# A minibinder on a DUF6970 domain-containing protein

Our starting design was an 88-residue minibinder that laid three helices against its target, a DUF6970 domain-containing protein. Every structure and outcome here was computed, and none was measured in an assay.

The target: MKKEILTLLFAISFLTGCEDLDIAPGVPNCLEDKIKTLKKMSPCDTGNSVREFSFQDETVYVLSPGNCLRDGSAEVIDSDCNTLGKLGGLAGNDEINGVVFHTNATFVRTVWED

The starting binder: NNASMRAFLAFLERIKAQPNPKARRRRLEKFAQILRVQIVILKIILKQLRRQLKQPGADKPKIRAKIRRAERHLAETKIELRLVEAEL

A model of the two together, with the target as the first chain:
Amino acid sequence: MKKEILTLLFAISFLTGCEDLDIAPGVPNCLEDKIKTLKKMSPCDTGNSVREFSFQDETVYVLSPGNCLRDGSAEVIDSDCNTLGKLGGLAGNDEINGVVFHTNATFVRTVWED
Amino acid sequence: NNASMRAFLAFLERIKAQPNPKARRRRLEKFAQILRVQIVILKIILKQLRRQLKQPGADKPKIRAKIRRAERHLAETKIELRLVEAEL
Repeated sequence: MKKEILTLLFAISFLTGCEDLDIAPGVPNCLEDKIKTLKKMSPCDTGNSVREFSFQDETVYVLSPGNCLRDGSAEVIDSDCNTLGKLGGLAGNDEINGVVFHTNATFVRTVWED
Repeated sequence: NNASMRAFLAFLERIKAQPNPKARRRRLEKFAQILRVQIVILKIILKQLRRQLKQPGADKPKIRAKIRRAERHLAETKIELRLVEAEL
């Protein structure tokens, strides 16, 4: 077994704190930090998720806190992790870039969920 | 999940407490549409997980656990949709 691979994994793991992040392959590097922030800020122990959509011919990600709160907002980001807007809340915002997100976006896959 | 259902019922009660009946109906309709979209997505997730379960080398216990969670979530979302539609 290669020592340098094991050493690198150990160094990374104490910086990240958890080996249990089951993040789908082929996602932007910045998404891992977004997931860690989502987990830290969400009051929900489970049910937090990141889902990939195709929207206006671009790949976007929806970062949703768990259902333990229903007035929470889901952030929508592009593949560079720039915010495009937020969905939800009590008022029920459903638009990104001036159009209704859910009728104009196609679900691709769940990138991560806890 | 007790916490998820309690949060749903509390949220529904806040929407129902809106005194303007036109605004209340509009918000109920938006909430129902969100739930319908979630049902469609959960069905797609289940199809994807069942396909993954059949792949060689699949971690079958982990994938089966994900399927059970998604099935419970789907069943709960259908109940929630019925409750919202009853208020329309």

The binder's helix 1 lay along the target loop carrying C68, R70 and D71. Helix 2 ran from the target's loop around L90, past H102, to the strand residues F53 and F107. Helix 3 formed salt bridges with target D22 and R70. Each mutant was made from the best design so far, the reference, and compared with it.

## The glycine-rich loop and its surroundings

Owing to K30->N in helix 2, the predicted complex weakened sharply. The lysine had grazed target A91, G92 and D94, and the asparagine still brushed G92 and D94. Binder A7, F11 and R27 also lost contacts. A long, positive side chain may suit the neighbourhood of acidic D94.

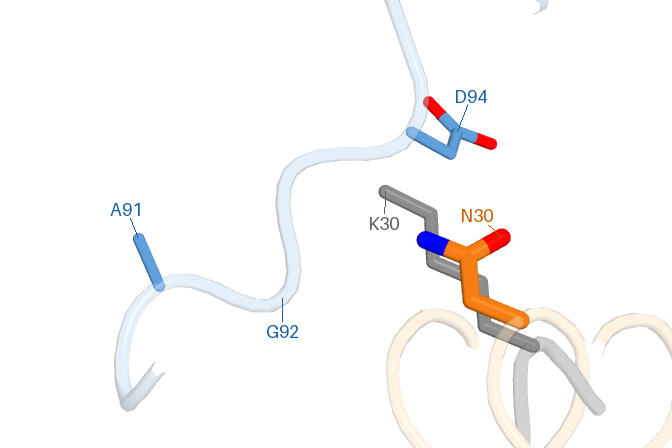
K30->N beside target A91, G92 and D94, with the old side chain gray, the new one orange and target residues blue. Each close-up shows one of several predicted models, with close polar atoms joined by dashes; the text follows the consensus of the predictions, so the two can differ.

F31->I and V37->L, both in helix 2, made modelled binding much weaker. Binder F31 had skimmed target R70 and V37 had rested on H102, but neither replacement held a steady contact. The pose shifted, and helix 1 lost part of its hold. We cannot divide the blame between these mutations.

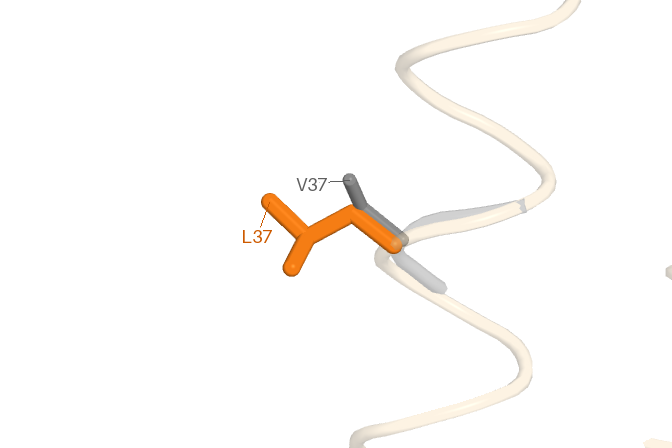
V37->L, with the old binder laid onto the new pose and no target residue near enough to draw.

Checked in silico, R27->M in helix 2 looked like an upgrade, and this mutant became the reference. The arginine had hydrogen-bonded to the backbone of target G89 and L90 and lain against L90, A91 and G92. Methionine kept only the L90 packing, while binder K30 settled against target G92, and I41 against R51. A nonpolar partner for L90 may have been worth more than those hydrogen bonds.

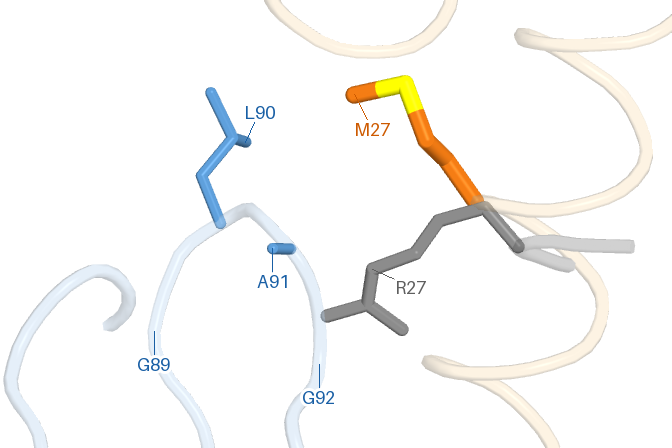
R27->M with target G89, L90, A91 and G92.

Predicted binding after A23->L was about on par with that of the reference, so alanine stayed. Neither side chain at this helix 2 position engaged the target steadily, which presumably left the extra bulk with nothing to do.

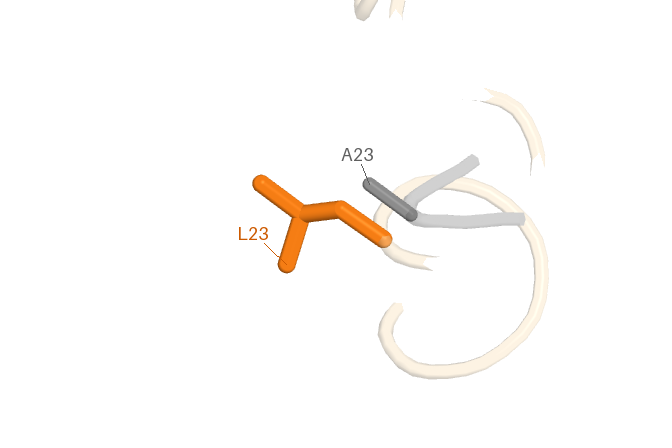
A23->L, with no target residue close enough to show.

## The strands around F107

Introducing I44->L into helix 2 lowered the predicted affinity. Both isomers leaned on target F107, so the contacts alone did not explain the loss, though leucine branches farther from the backbone and may fit the ring differently.

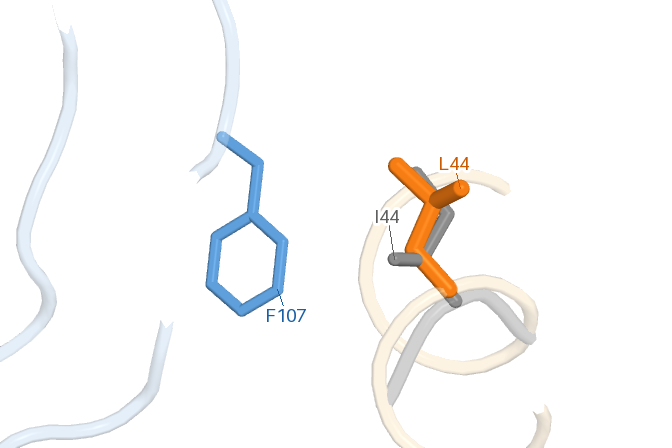
I44->L against target F107.

I41->L, a helical turn away, was a loss for computed binding. Isoleucine had spanned target R51, F53 and F107, whereas leucine held only the phenylalanines. New packing of binder I45 on R51 and Q48 on F107 apparently did not compensate for the altered shape.

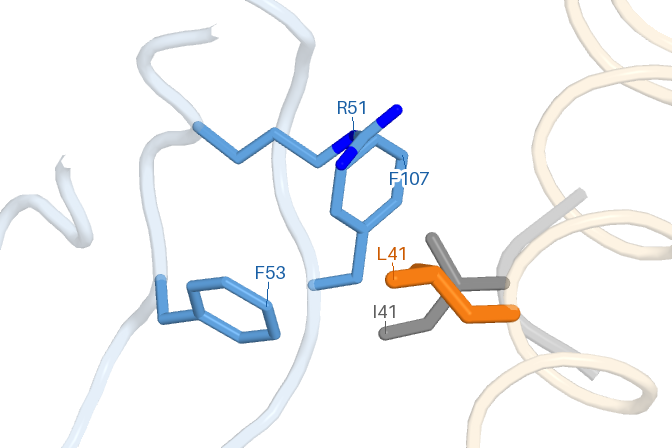
I41->L among target R51, F53 and F107.

With I45->V, the modelled complex stayed about as strong as before, and the reference stood. Valine met target F107 from helix 2 as isoleucine had, suggesting that the extra carbon contributed little.

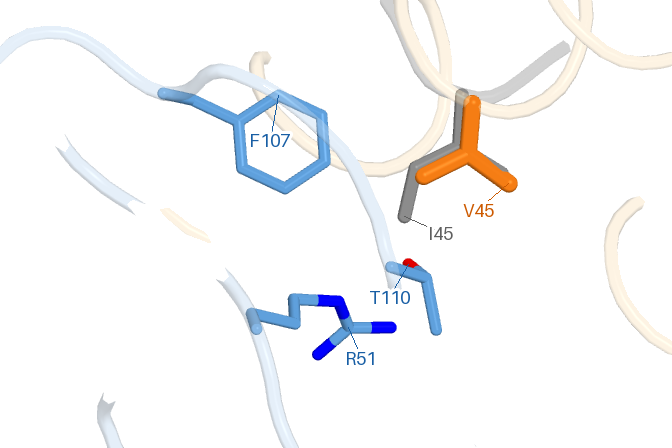
I45->V near target R51, F107 and T110.

## The loops bearing G92 and R70

Q33->H with I34->Q made predicted binding far weaker. In helix 2, position 33 went from no steady contact to brushing target D94. Position 34, which had grazed target G92, now grazed G88 and G89 too, while binder I41 lost its packing on R51. These faint polar contacts may not have repaid the removal of a hydrophobic side chain, but neither mutation was tried alone.

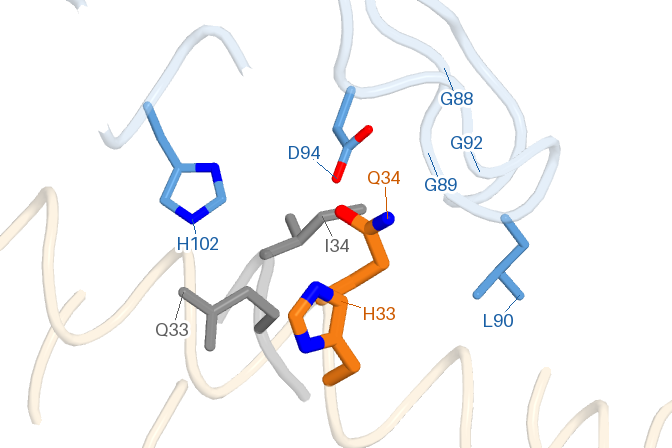
Q33->H and I34->Q with target G88, G89, L90, G92, D94 and H102.

In silico, E80->L in helix 3 looked like a severe downgrade. The glutamate had formed a salt bridge with target R70, and with leucine the binder could not be placed with any confidence. Leucine offers no charge to pair with arginine, so an anchor was probably lost.

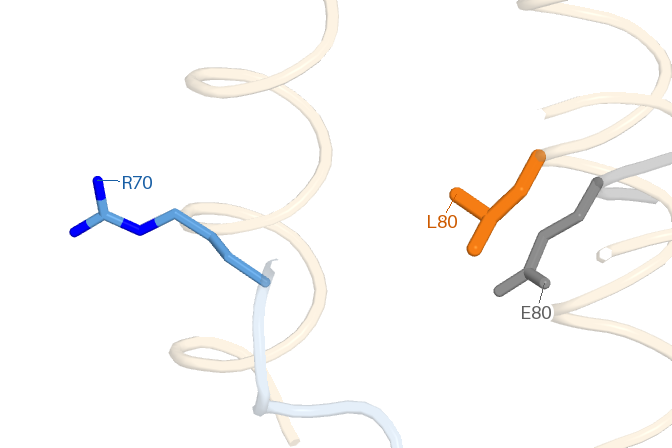
E80->L with target R70.

Computed binding after L42->M and E80->K was far worse than that of the reference. Binder L42, in helix 2, had only skimmed target R51, and E80 had paired with R70; the mutant yielded no reliable pose. Repulsion between lysine and R70 is plausible, although the methionine may have contributed.

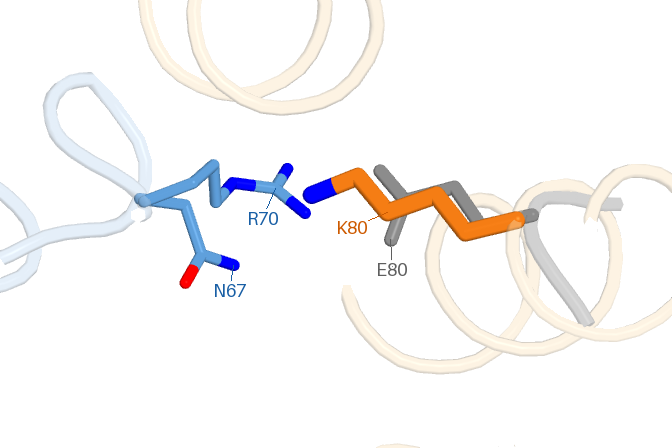
E80->K near target N67 and R70, with the mutant laid onto the reference's pose.

## The aromatic patch

Introducing V37->F and E76->Q raised the predicted affinity, and both mutations entered the reference. Where valine in helix 2 had reached only target H102, phenylalanine nestled against F53, F101 and H102. Position 76, in helix 3, had no steady contact before or after. At target R70, binder F8 gained packing and S4 lost its hydrogen bond. Fuller aromatic packing is an appealing explanation, but no mutant separated the two mutations.

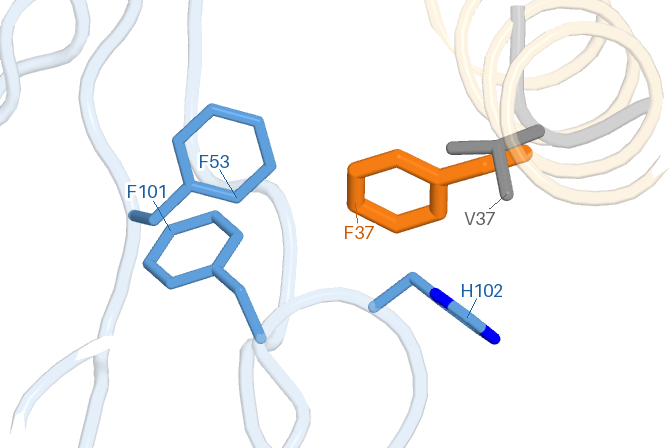
V37->F among target F53, F101 and H102.

I44->V was roughly neutral for predicted binding and was not kept. Valine preserved the packing on target F107. It branches at the beta carbon, like isoleucine and unlike leucine, so shape may matter more here than size.

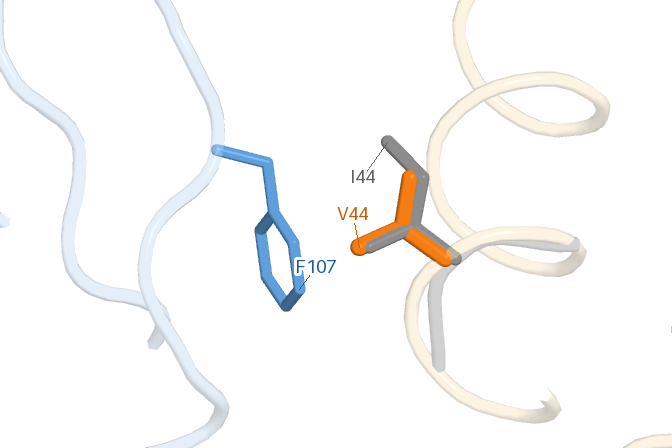
I44->V against target F107.

## Between the C68 loop and the strands

Owing to A7->K in helix 1, the modelled complex weakened. Alanine and lysine both sat against target C68, so the contacts gave no clear reason. Perhaps a long, positive side chain was uncomfortable near target R70.

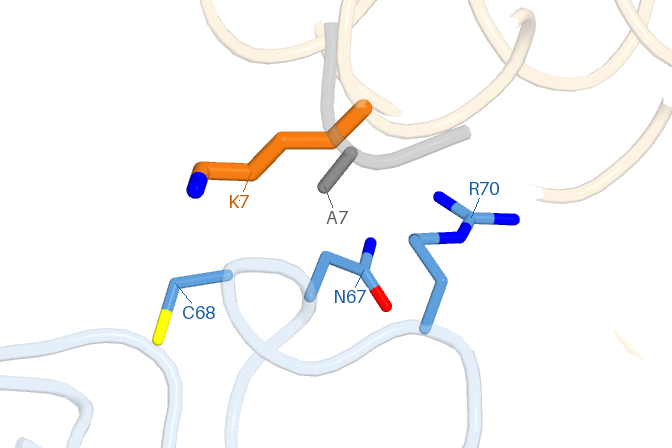
A7->K beside target N67, C68 and R70.

I41->Y with K62->Q made predicted binding little different, and neither was carried forward. Tyrosine kept target F53 and F107 but traded R51 for packing and a hydrogen bond with H102. Binder F37 exchanged target F53 and F101 for T103. In helix 3, glutamine merely brushed target D22, where lysine had formed a salt bridge. Gains and losses may have cancelled.

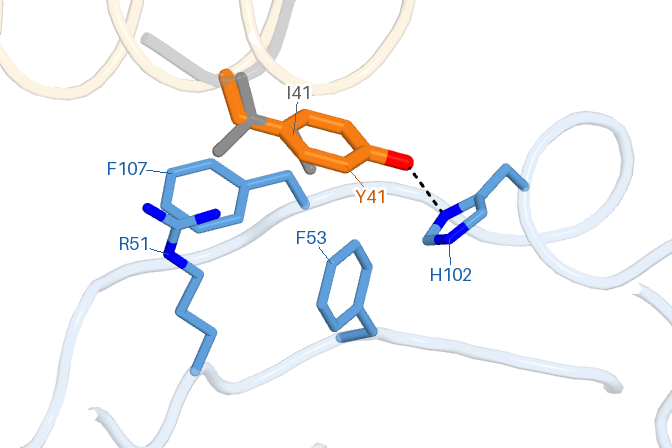
I41->Y with target R51, F53, H102 and F107.

Checked computationally, E80->D looked like a major downgrade. Yet aspartate retained the salt bridge to target R70, and binder S4 recovered its hydrogen bond to that arginine. The contacts did not account for this result. Taken with the leucine and lysine mutants, it suggests that glutamate's reach matters as well as its charge.

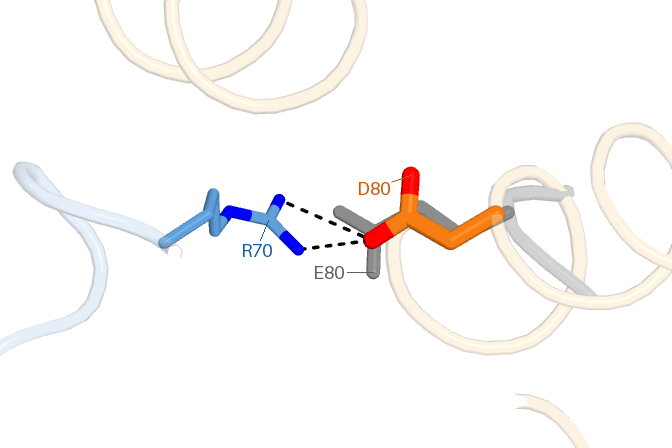
E80->D with target R70.

## Around R51 and the target's C-terminus

Modelled binding after Q38->Y and R69->K was worse than that of the reference. In helix 2, glutamine had lightly touched target R51, while tyrosine found no steady partner. In helix 3, lysine kept arginine's hydrogen bond to the backbone of target D114. Binder I41 lost its packing on R51, and H73 its hydrogen bond to N67. Those losses could have come from either mutation.

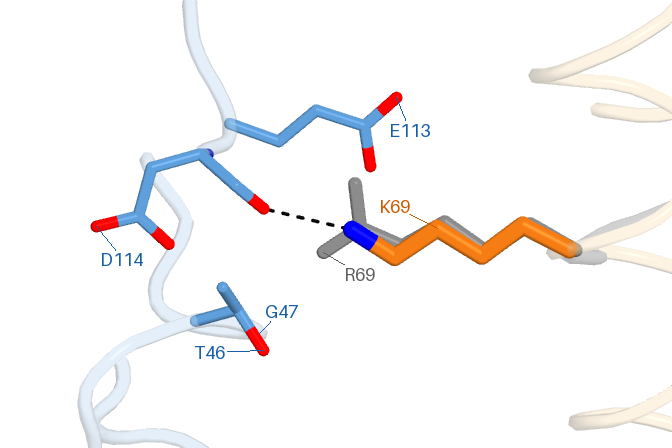
R69->K near target T46, G47, E113 and D114.

Introducing Q38->E raised the computed affinity, and this mutant became the reference. A glancing contact with target R51 turned into a salt bridge. Glutamate is nearly the same size as glutamine, so the benefit most likely came from its charge.

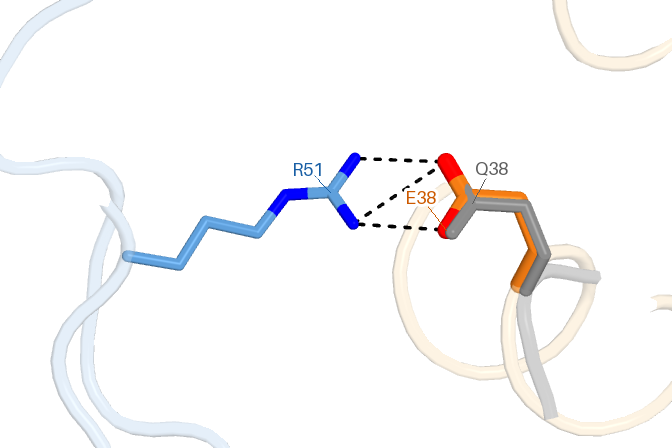
Q38->E with target R51.

I41->L, made on this updated reference, was again a loss for predicted binding. This time leucine kept target R51, F53 and F107, so losing R51 cannot explain both results. Binder Q48 gained packing on F107, while F37 lost F101. Leucine's shape may simply fit less well among these neighbours.

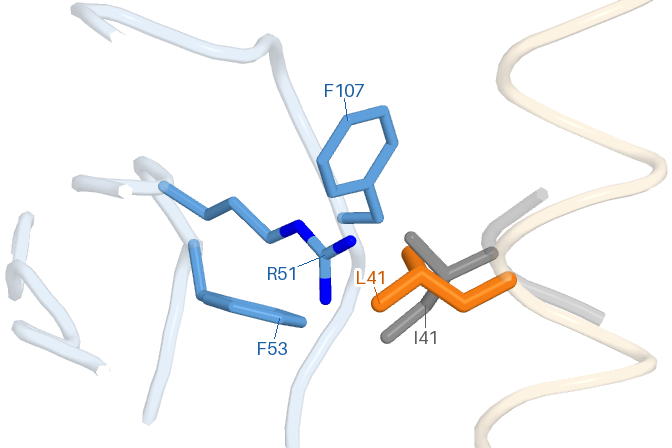
I41->L among target R51, F53 and F107.

## The interface as a whole

The best design carried R27->M, V37->F, Q38->E and E76->Q. It was predicted to bind far better than the start, and its interface was modelled with confidence.

Its sequence: NNASMRAFLAFLERIKAQPNPKARRRMLEKFAQILRFEIVILKIILKQLRRQLKQPGADKPKIRAKIRRAERHLAQTKIELRLVEAEL

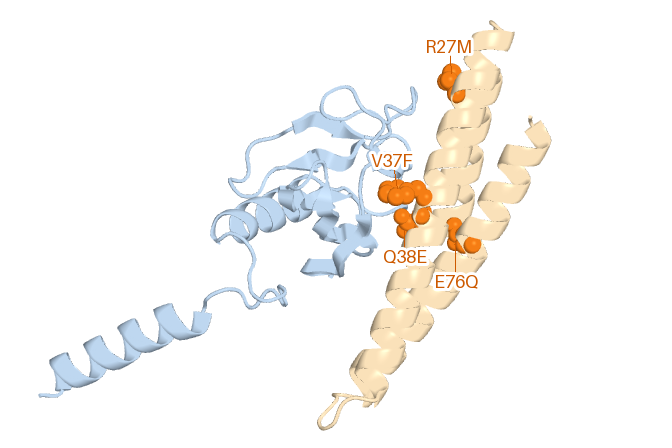
The final complex, with the target pale blue, the binder pale orange and side chains that differ from the start as orange spheres.

So what does this target want? Along the binder's helix 2, the predictions favor a hydrophobic face against the target's aromatic residues. That means phenylalanine at 37, though it was only tried alongside Q76, isoleucine at 41, and isoleucine or valine at 44 and 45. Methionine at 27 suits target L90. On helix 1, they favor a small residue at 7 against target C68; binder F8, F11 and R14 also line that loop but were never varied.

Around that face, the predictions favor matched charges with enough reach: binder E80 for target R70, E38 for R51, and K30 for D94, all salt bridges in the final model. They argue against leucine at 41 or 44, lysine at 7, asparagine at 30, and replacing E80, even with aspartate.